Scientist: This site mixes oily and aromatic side chains with charged ones, so a binder must cover the former without stranding the latter. The target is an ACT domain-containing protein from unclassified Candidatus Micrarchaeota.

Target sequence: MPTVSMVVRKMLEEEPFIEDALEKGLINYTKLAHYLQERVEGEVGRKVEAPAILMALKRAGRSAREAGTANLDFSGCEIAVRGGVCEFNYRKTQGAIKAADSLFEVVDLAGGDILNVSYGNYEISVIVGEKLARQVGKKMEGEKLLSEAKKLSLLCVRFPKNIVGQVGFFSLITRALAWHGINIQETISTLTEFILVLNTKDAARAYDVLMELFSRKRSVGALE

Starting minibinder, 64 residues: DPNEEILKKLAKMKFLMDVQEFLREARRKGLEDKKEIKKEIKKIYKKVMKQLMKALDLANDPDD

A model of the two together, with the target as the first chain:
């Protein structure tokens, strides 16, 4: 016969968004206990009072928090901040596509200039270093500018190739930033990089959050 | 409600992460069909919105 604690833990594992929100203090334990009550009683095979489920939820939340972070290995992850970034969005037309292709003529990507061009169904998004914004404007002159964002920064997380496919790695990063109220404007991902586009006002705090997160995971002995 | 705003931000980040995981997998498999990619991203959005709505129903109530 499964215990109440075993059943509750299983049910939380089946609802990872709710489990995550619970860990962040966003979910009412009493509401969740009542929500689960009939399901828990069905699995345990007897009547179970909501306070017993509440206690099991509190224990499960504590245990999951401790176990979940111990499985992720942040060895070899690097974080860099690159300020002075702008984003421009243009209506996608043949003219805009051709003009956007020419943007690679004015940047020194090998020298470290920032240029990212994304082609959606309806829009072309250009992310570029502020120093090159005037040159982008010249190349895209005549094209329909839909929006512009300035004072952006890139928070660049580089990770070893073996982290690709580790469940929860990116989710942990984005949850940490969300908890500190840091808005992510966009993300860009490559094979070994996860790049967060942020308002510059948030960049230093975001860096500190992720540095702390990565430092904790390196010390298994801290849990004893 | 500040708890709801945090939940909405959490859902946005989960959506972006799920889309990036899908796109990485699609690149590995050589999937280039834009209609199929768009269809799968829409499925991810619907799944995340369903999870968000459930979380909002269970959220802490600042008034009680």
């Amino acid at each position: 016969m499964p215990t109440v604690s075993m059943v509750v833990r299983k049910m939380l594992e089946e609802e990872p968004f709710i489990e995550d929100a619970l860990e962040k203090g966003l979910i009412n334990y009493t509401k969740l206990a009542h929500y689960l009550q009939e399901r828990v009683e069905g699995e345990v095979g007897r009547k179970v009072e909501a306070p017993a489920i509440l206690m099991a939820l509190k224990r499960a939340g504590r245990s999951a928090r401790e176990a979940g972070t111990a499985n992720l290995d942040f060895s070899g992850c690097e974080i860099a901040v690159r300020g002075g970034v702008c984003e421009f969005n243009y209506r996608k037309t043949q003219g805009a596509i051709k003009a956007a292709d020419s943007l690679f003529e004015v940047v020194d990507l090998a020298g470290g200039d920032i240029l990212n061009v994304s082609y959606g169904n309806y829009e072309i998004s250009v992310i570029v270093g502020e120093k090159l914004a005037r040159q982008v404007g010249k190349k895209m002159e005549g094209e329909k500018l839909l929006s512009e964002a300035k004072k952006l920064s890139l928070l660049c997380v580089r990770f070893p190739k073996n982290i690709v496919g580790q469940v929860g790695f990116f989710s942990l990063i984005t949850r940490a930033l969300a908890w500190h109220g840091i808005n992510i404007q966009e993300t860009i991902s490559t094979l070994t990089e996860f790049i967060l586009v942020l308002n510059t006002k948030d960049a230093a705090r975001a860096y500190d959050v992720l540095m702390e997160l990565f430092s904790r995971k390196r010390s298994v002995g801290a849990l004893e | 409600d500040p708890n709801e705003e945090i939940l909405k931000k959490l859902a946005k980040m989960k959506f972006l992460m799920d889309v990036q995981e899908f796109l990485r997998e699609a690149r590995r498999k050589g999937l280039e069909d834009k209609k199929e990619i768009k269809k799968e991203i829409k499925k991810i959005y619907k799944k995340v919105m369903k999870q968000l709505m459930k979380a909002l129903d269970l959220a802490n109530d600042p008034d009680d």

Colleague: All structures and binding effects here are inferred by computation, not observed. Each round edits the parent sequence, meaning the best binder so far.

Scientist: Is the lysine 9 to arginine variant predicted to bind worse than the parent sequence?

Colleague: No, they're comparable, so the parent stays. Lys9, in the binder's first helix, has no steady partner, and arginine only grazes the target's Trp179.

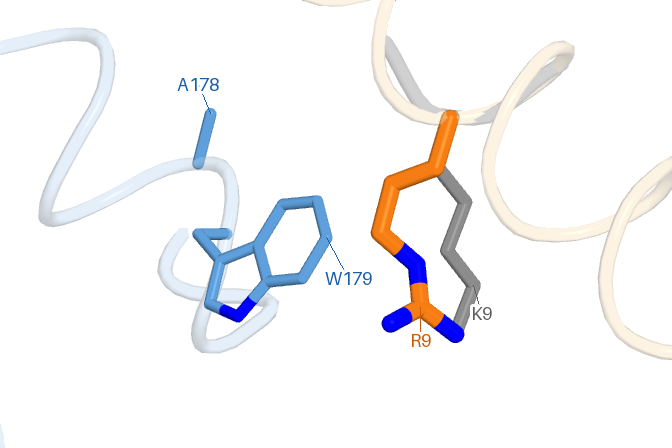
Lysine 9 to arginine near target Ala178 and Trp179, with the old side chain gray, the new orange and target residues blue. Throughout, dashed lines are the polar contacts of just the one model drawn; the discussion ignores those that don't recur across predictions.

Scientist: Would lysine 12 to arginine, in the same helix, make the binder better?

Colleague: Probably, yes: predicted binding is far better, and this becomes the parent. Its own contacts don't explain why, since Lys12 brushes target Asn183 and Arg12 has no steady partner. The pose shifts, however, bringing binder Leu10 against target Asp20 and Ala21, and binder Met13 against Trp179.

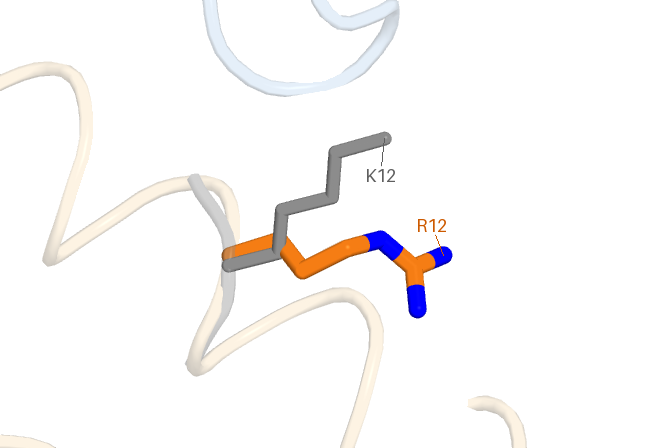
Lysine 12 to arginine, with no target residue close enough to draw.

Scientist: With lysine 9 to tyrosine, leucine 16 to glycine and leucine 52 to alanine, is modelled binding to the target worse?

Colleague: Yes, far worse, with no reliable pose. In the parent, Lys9 rests on target Trp179, Leu16 on Ala178, Gly181 and Asn183, and the second helix's Leu52 on Phe17. Shrinking both leucines may cost packing, and glycine weakens helices, but the edits can't be separated.

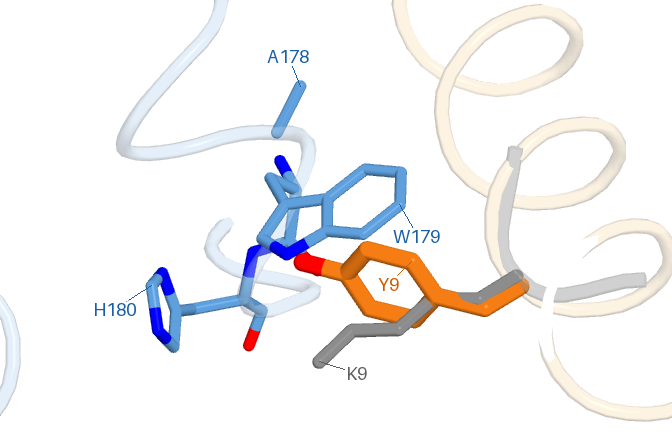
Lysine 9 to tyrosine near target Ala178, Trp179 and His180.

Scientist: Is leucine 58 to lysine, in the second helix, expected to bind worse than the parent?

Colleague: Yes, far worse, and its placement becomes uncertain. Leu58 nestles among target Ile27, Lys31, Leu32 and Tyr35, with a backbone hydrogen bond to Asn28. Lysine would presumably put charge into a largely oily pocket, beside another positive charge.

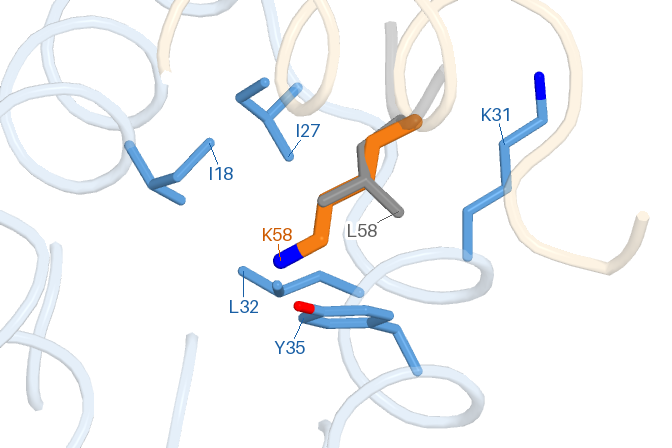
Leucine 58 to lysine among target Ile18, Ile27, Lys31, Leu32 and Tyr35.

Scientist: Would glutamate 32 to tyrosine, in the loop between the helices, help?

Colleague: Probably not; the prediction is far worse. Glu32 forms a salt bridge with target Arg91 and touches Leu146, whereas Tyr32 finds no steady partner. Binder Leu10 and Leu16 also lose some packing, so the cause may extend beyond the loop.

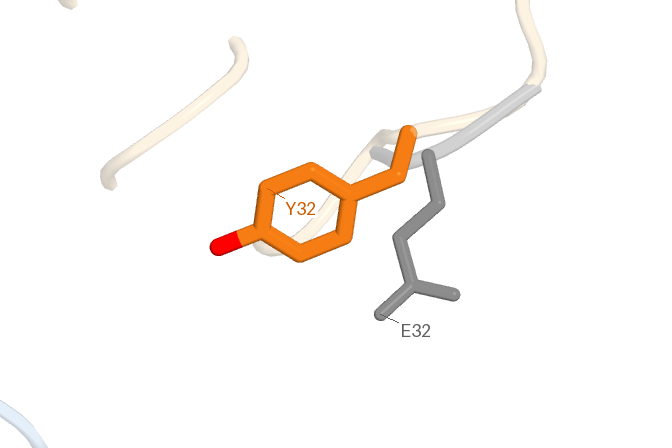
Glutamate 32 to tyrosine, with no target residue near enough to show.

Scientist: Is asparagine 60 to lysine, in the binder's tail, predicted to bind the target worse?

Colleague: No, better, and it becomes the parent. Both residues hydrogen-bond to the backbone of target Gly25 and Leu26 and touch Asn28, but the longer lysine also lies against Gly25, Leu26 and Ile27. That coverage may help, as may a new salt bridge from binder Lys14 to target Asp20.

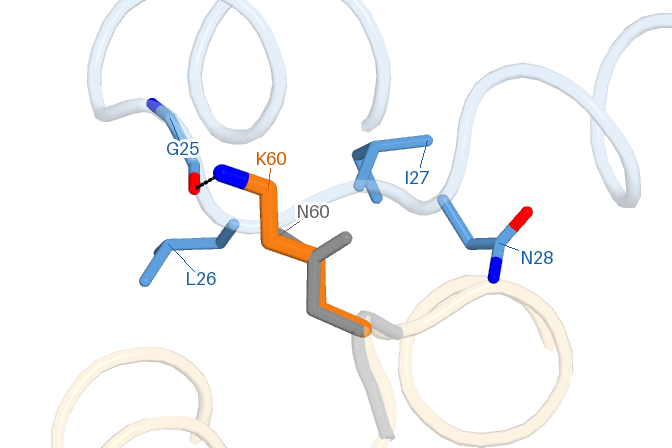
Asparagine 60 to lysine beside target Gly25, Leu26, Ile27 and Asn28.

Scientist: Take arginine 27 to leucine, leucine 58 to glutamine and alanine 59 to phenylalanine. Is predicted binding worse than the parent's?

Colleague: Yes, far worse, with no dependable pose. The first helix's Arg27 can no longer pair with target Glu186, and the pocket at position 58 again receives a polar side chain. Ala59, in the tail, bonds to target Lys31 through its backbone. No single edit can be blamed.

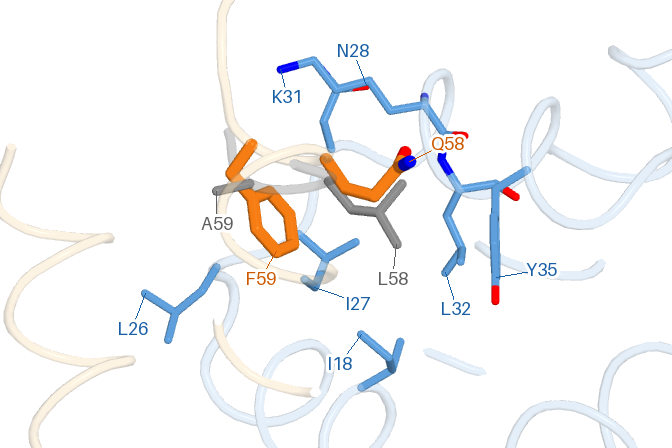
Leucine 58 to glutamine and alanine 59 to phenylalanine near target Ile27, Lys31, Leu32 and Tyr35.

Scientist: Would glycine 30 to leucine improve the binder?

Colleague: Probably not; it looks far worse, and no convincing complex is modelled. Gly30 only skims target Tyr122, so contacts explain little. The binder's loop may need a backbone shape that glycine adopts easily.

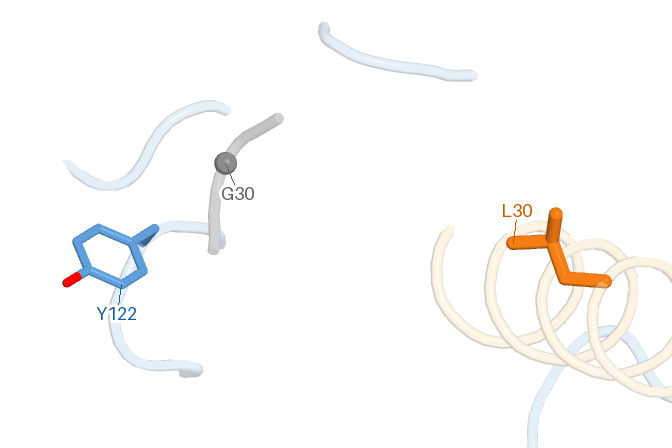
Glycine 30 to leucine near target Tyr122.

Scientist: Do lysine 14 to histidine, methionine 17 to leucine and glutamine 51 to asparagine worsen predicted binding to the target?

Colleague: No, they improve it, and all three carry forward. In the first helix, His14 replaces lysine's salt bridge to target Asp20 with a hydrogen bond, keeps Phe17, adds Pro16 and eases a like-charge encounter with Arg175. Leu17 adds target Thr174 to methionine's partners, Arg175 and Ala178. Asn51, in the second helix, still touches target Phe17.

Elsewhere, binder Arg12 gains a hydrogen bond to Trp179's backbone and Ile6 reaches that residue too, while contacts with target Tyr122 fade. The credit belongs to the set.

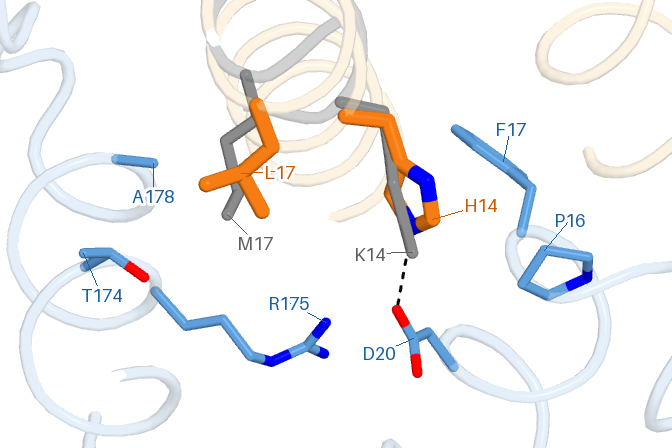
Lysine 14 to histidine and methionine 17 to leucine with target Pro16, Phe17, Asp20, Thr174, Arg175 and Ala178.

Scientist: On this parent, is lysine 9 to arginine expected to bind worse?

Colleague: No, they're comparable, so lysine stays. Both lie against target Trp179. Arginine adds a hydrogen bond to its backbone, but binder Ile6 loses contact with it, perhaps cancelling any gain.

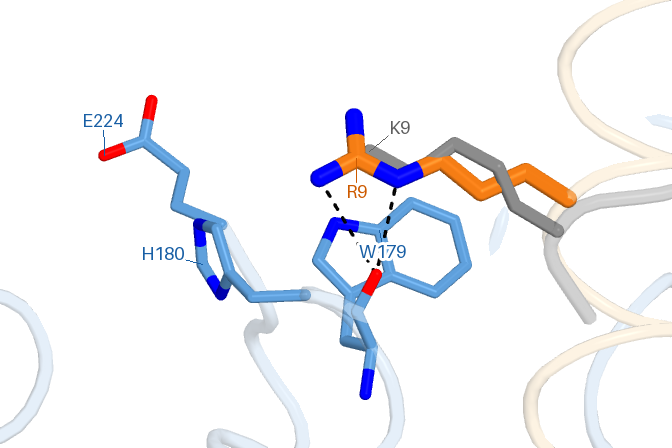
Lysine 9 to arginine near target Trp179, His180 and Glu224.

Scientist: Would alanine 59 to methionine make the binder better?

Colleague: Probably not; predicted binding looks unchanged, and it isn't kept. The hydrogen bond to target Lys31 uses the binder's backbone, and the longer side chain adds no contact.

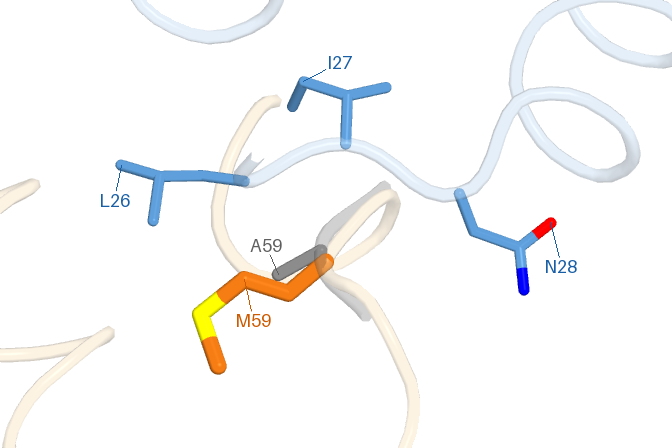
Alanine 59 to methionine near target Leu26, Ile27 and Asn28.

Scientist: Is asparagine 3 to tyrosine, early in the first helix, modelled as worse at binding the target?

Colleague: No, it is equivalent, and the parent stands. Either residue leans on target Leu26, so the ring finds no new partner. Binder Leu10 picks up target Lys24 without evident benefit.

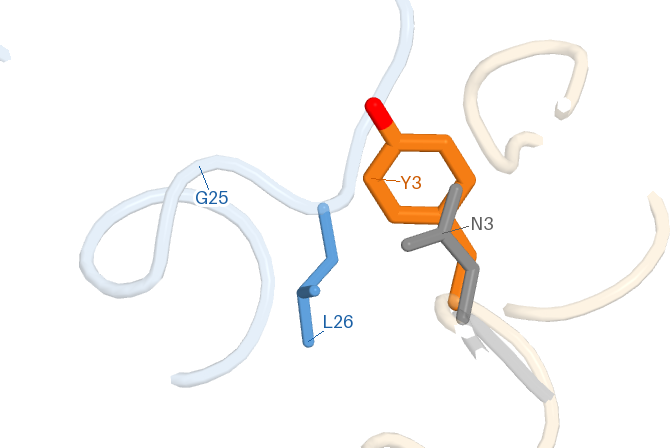
Asparagine 3 to tyrosine beside target Gly25 and Leu26.

Scientist: Combine asparagine 3 to tyrosine, lysine 9 to arginine and glutamate 32 to tyrosine. Is that predicted to be worse than the parent?

Colleague: No, they're comparable, so none is adopted. Tyr3 and Arg9 touch the target as they do singly. Tyr32 gives up the Arg91 salt bridge but hydrogen-bonds to target Glu123 and packs against it and Leu146, which may compensate.

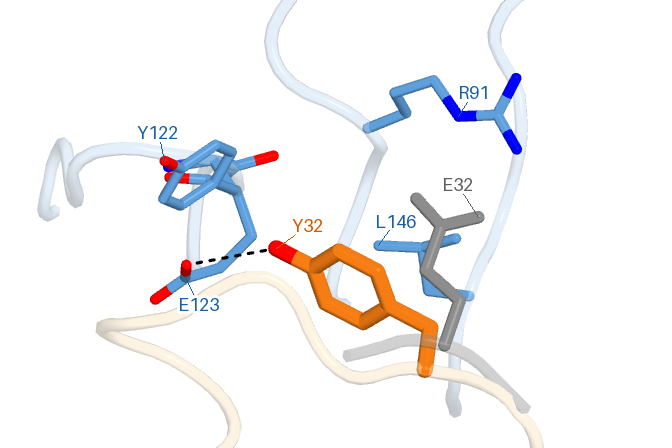
Glutamate 32 to tyrosine among target Arg91, Tyr122, Glu123 and Leu146.

Scientist: Would arginine 27 to asparagine, lysine 29 to glutamine and alanine 59 to leucine help?

Colleague: Probably not; predicted binding is worse. Asn27 still touches target Glu123 but loses the salt bridge to Glu186. Position 29, ending the first helix, grazes Tyr122 either way, while Leu59 keeps its backbone bond and adds target Leu26. The lost charge pair is a plausible cause, though it isn't isolated.

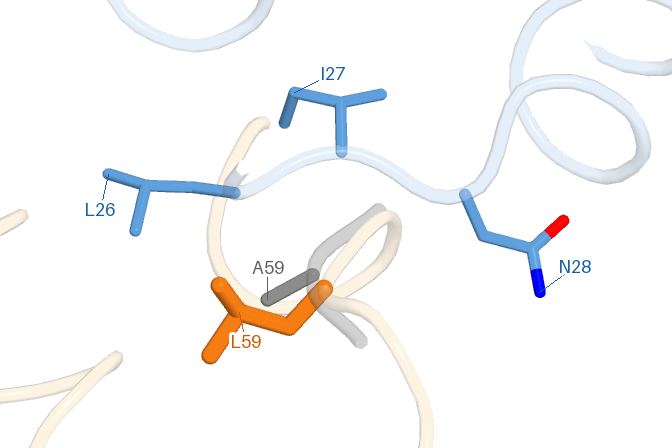
Alanine 59 to leucine near target Leu26, Ile27 and Asn28.

Scientist: Is leucine 17 to glutamine expected to bind the target worse?

Colleague: Yes, far worse. Of leucine's target partners, Thr174, Arg175 and Ala178, glutamine keeps only Ala178. Binder Arg12 loses Trp179 and Gly181, and Leu16 loses Ala178. A nonpolar side chain here seems to seat this stretch of helix.

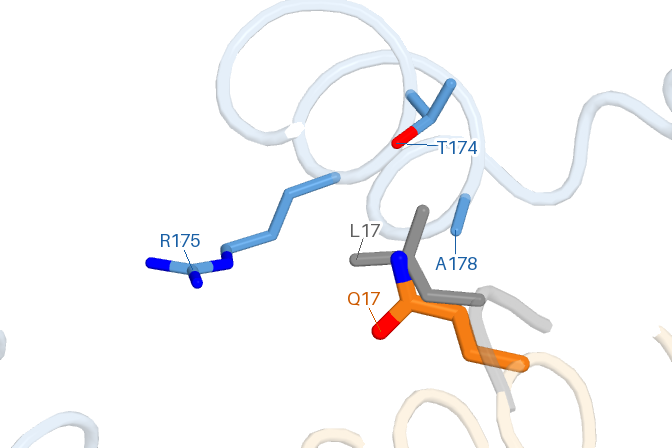
Leucine 17 to glutamine beside target Thr174, Arg175 and Ala178.

Scientist: Is glutamate 32 to tyrosine alone predicted to be worse than this parent?

Colleague: No, they're comparable, and glutamate stays. Tyr32 trades the salt bridge with target Arg91 for packing against Glu123, while keeping Leu146. The earlier parent fares far worse with this edit, so tolerance apparently depends on the rest of the binder.

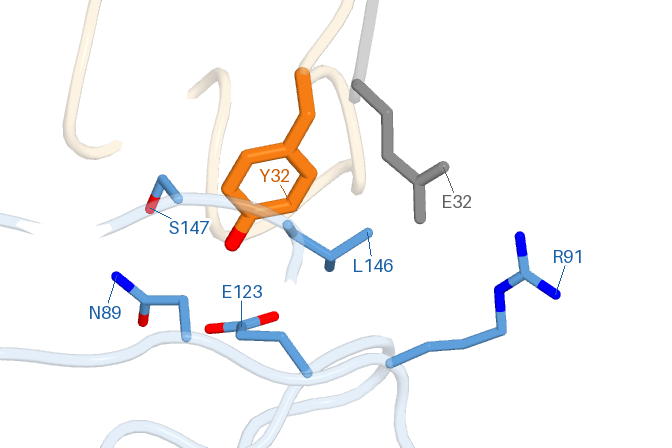
Glutamate 32 to tyrosine near target Arg91, Glu123 and Leu146.

Scientist: Which design is best overall?

Colleague: The current parent, carrying Arg12, His14, Leu17, Asn51 and Lys60. It is predicted to bind far better than the start, with a confidently modelled interface.

Final sequence: DPNEEILKKLARMHFLLDVQEFLREARRKGLEDKKEIKKEIKKIYKKVMKNLMKALDLAKDPDD

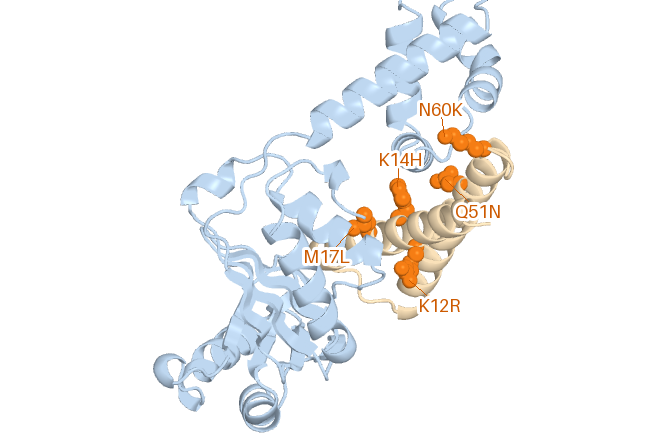
The final complex, with the target pale blue, the binder pale orange and side chains differing from the start as orange spheres.

Scientist: So what does this target want from a binder?

Colleague: The predictions favor nonpolar packing in two places: binder Leu58 in the pocket of target Ile27, Leu32 and Tyr35, and binder Leu17, flanked by Met13 and Leu16, around target Ala178. Binder Leu10, Ala11, Leu52 and Ala55 cover target Phe17.

Around these, they favor Arg12 near target Trp179 and the long Lys60 along the target's Gly25 loop. His14 beside target Asp20 and Arg27 opposite Glu186 also look useful, though neither is tested alone.

Larger side chains at binder positions 3, 9 and 59 bring no predicted gain, and tyrosine at 32 is at best neutral. The predictions argue against polar or charged residues at binder positions 17 and 58, and against bulk in place of Gly30.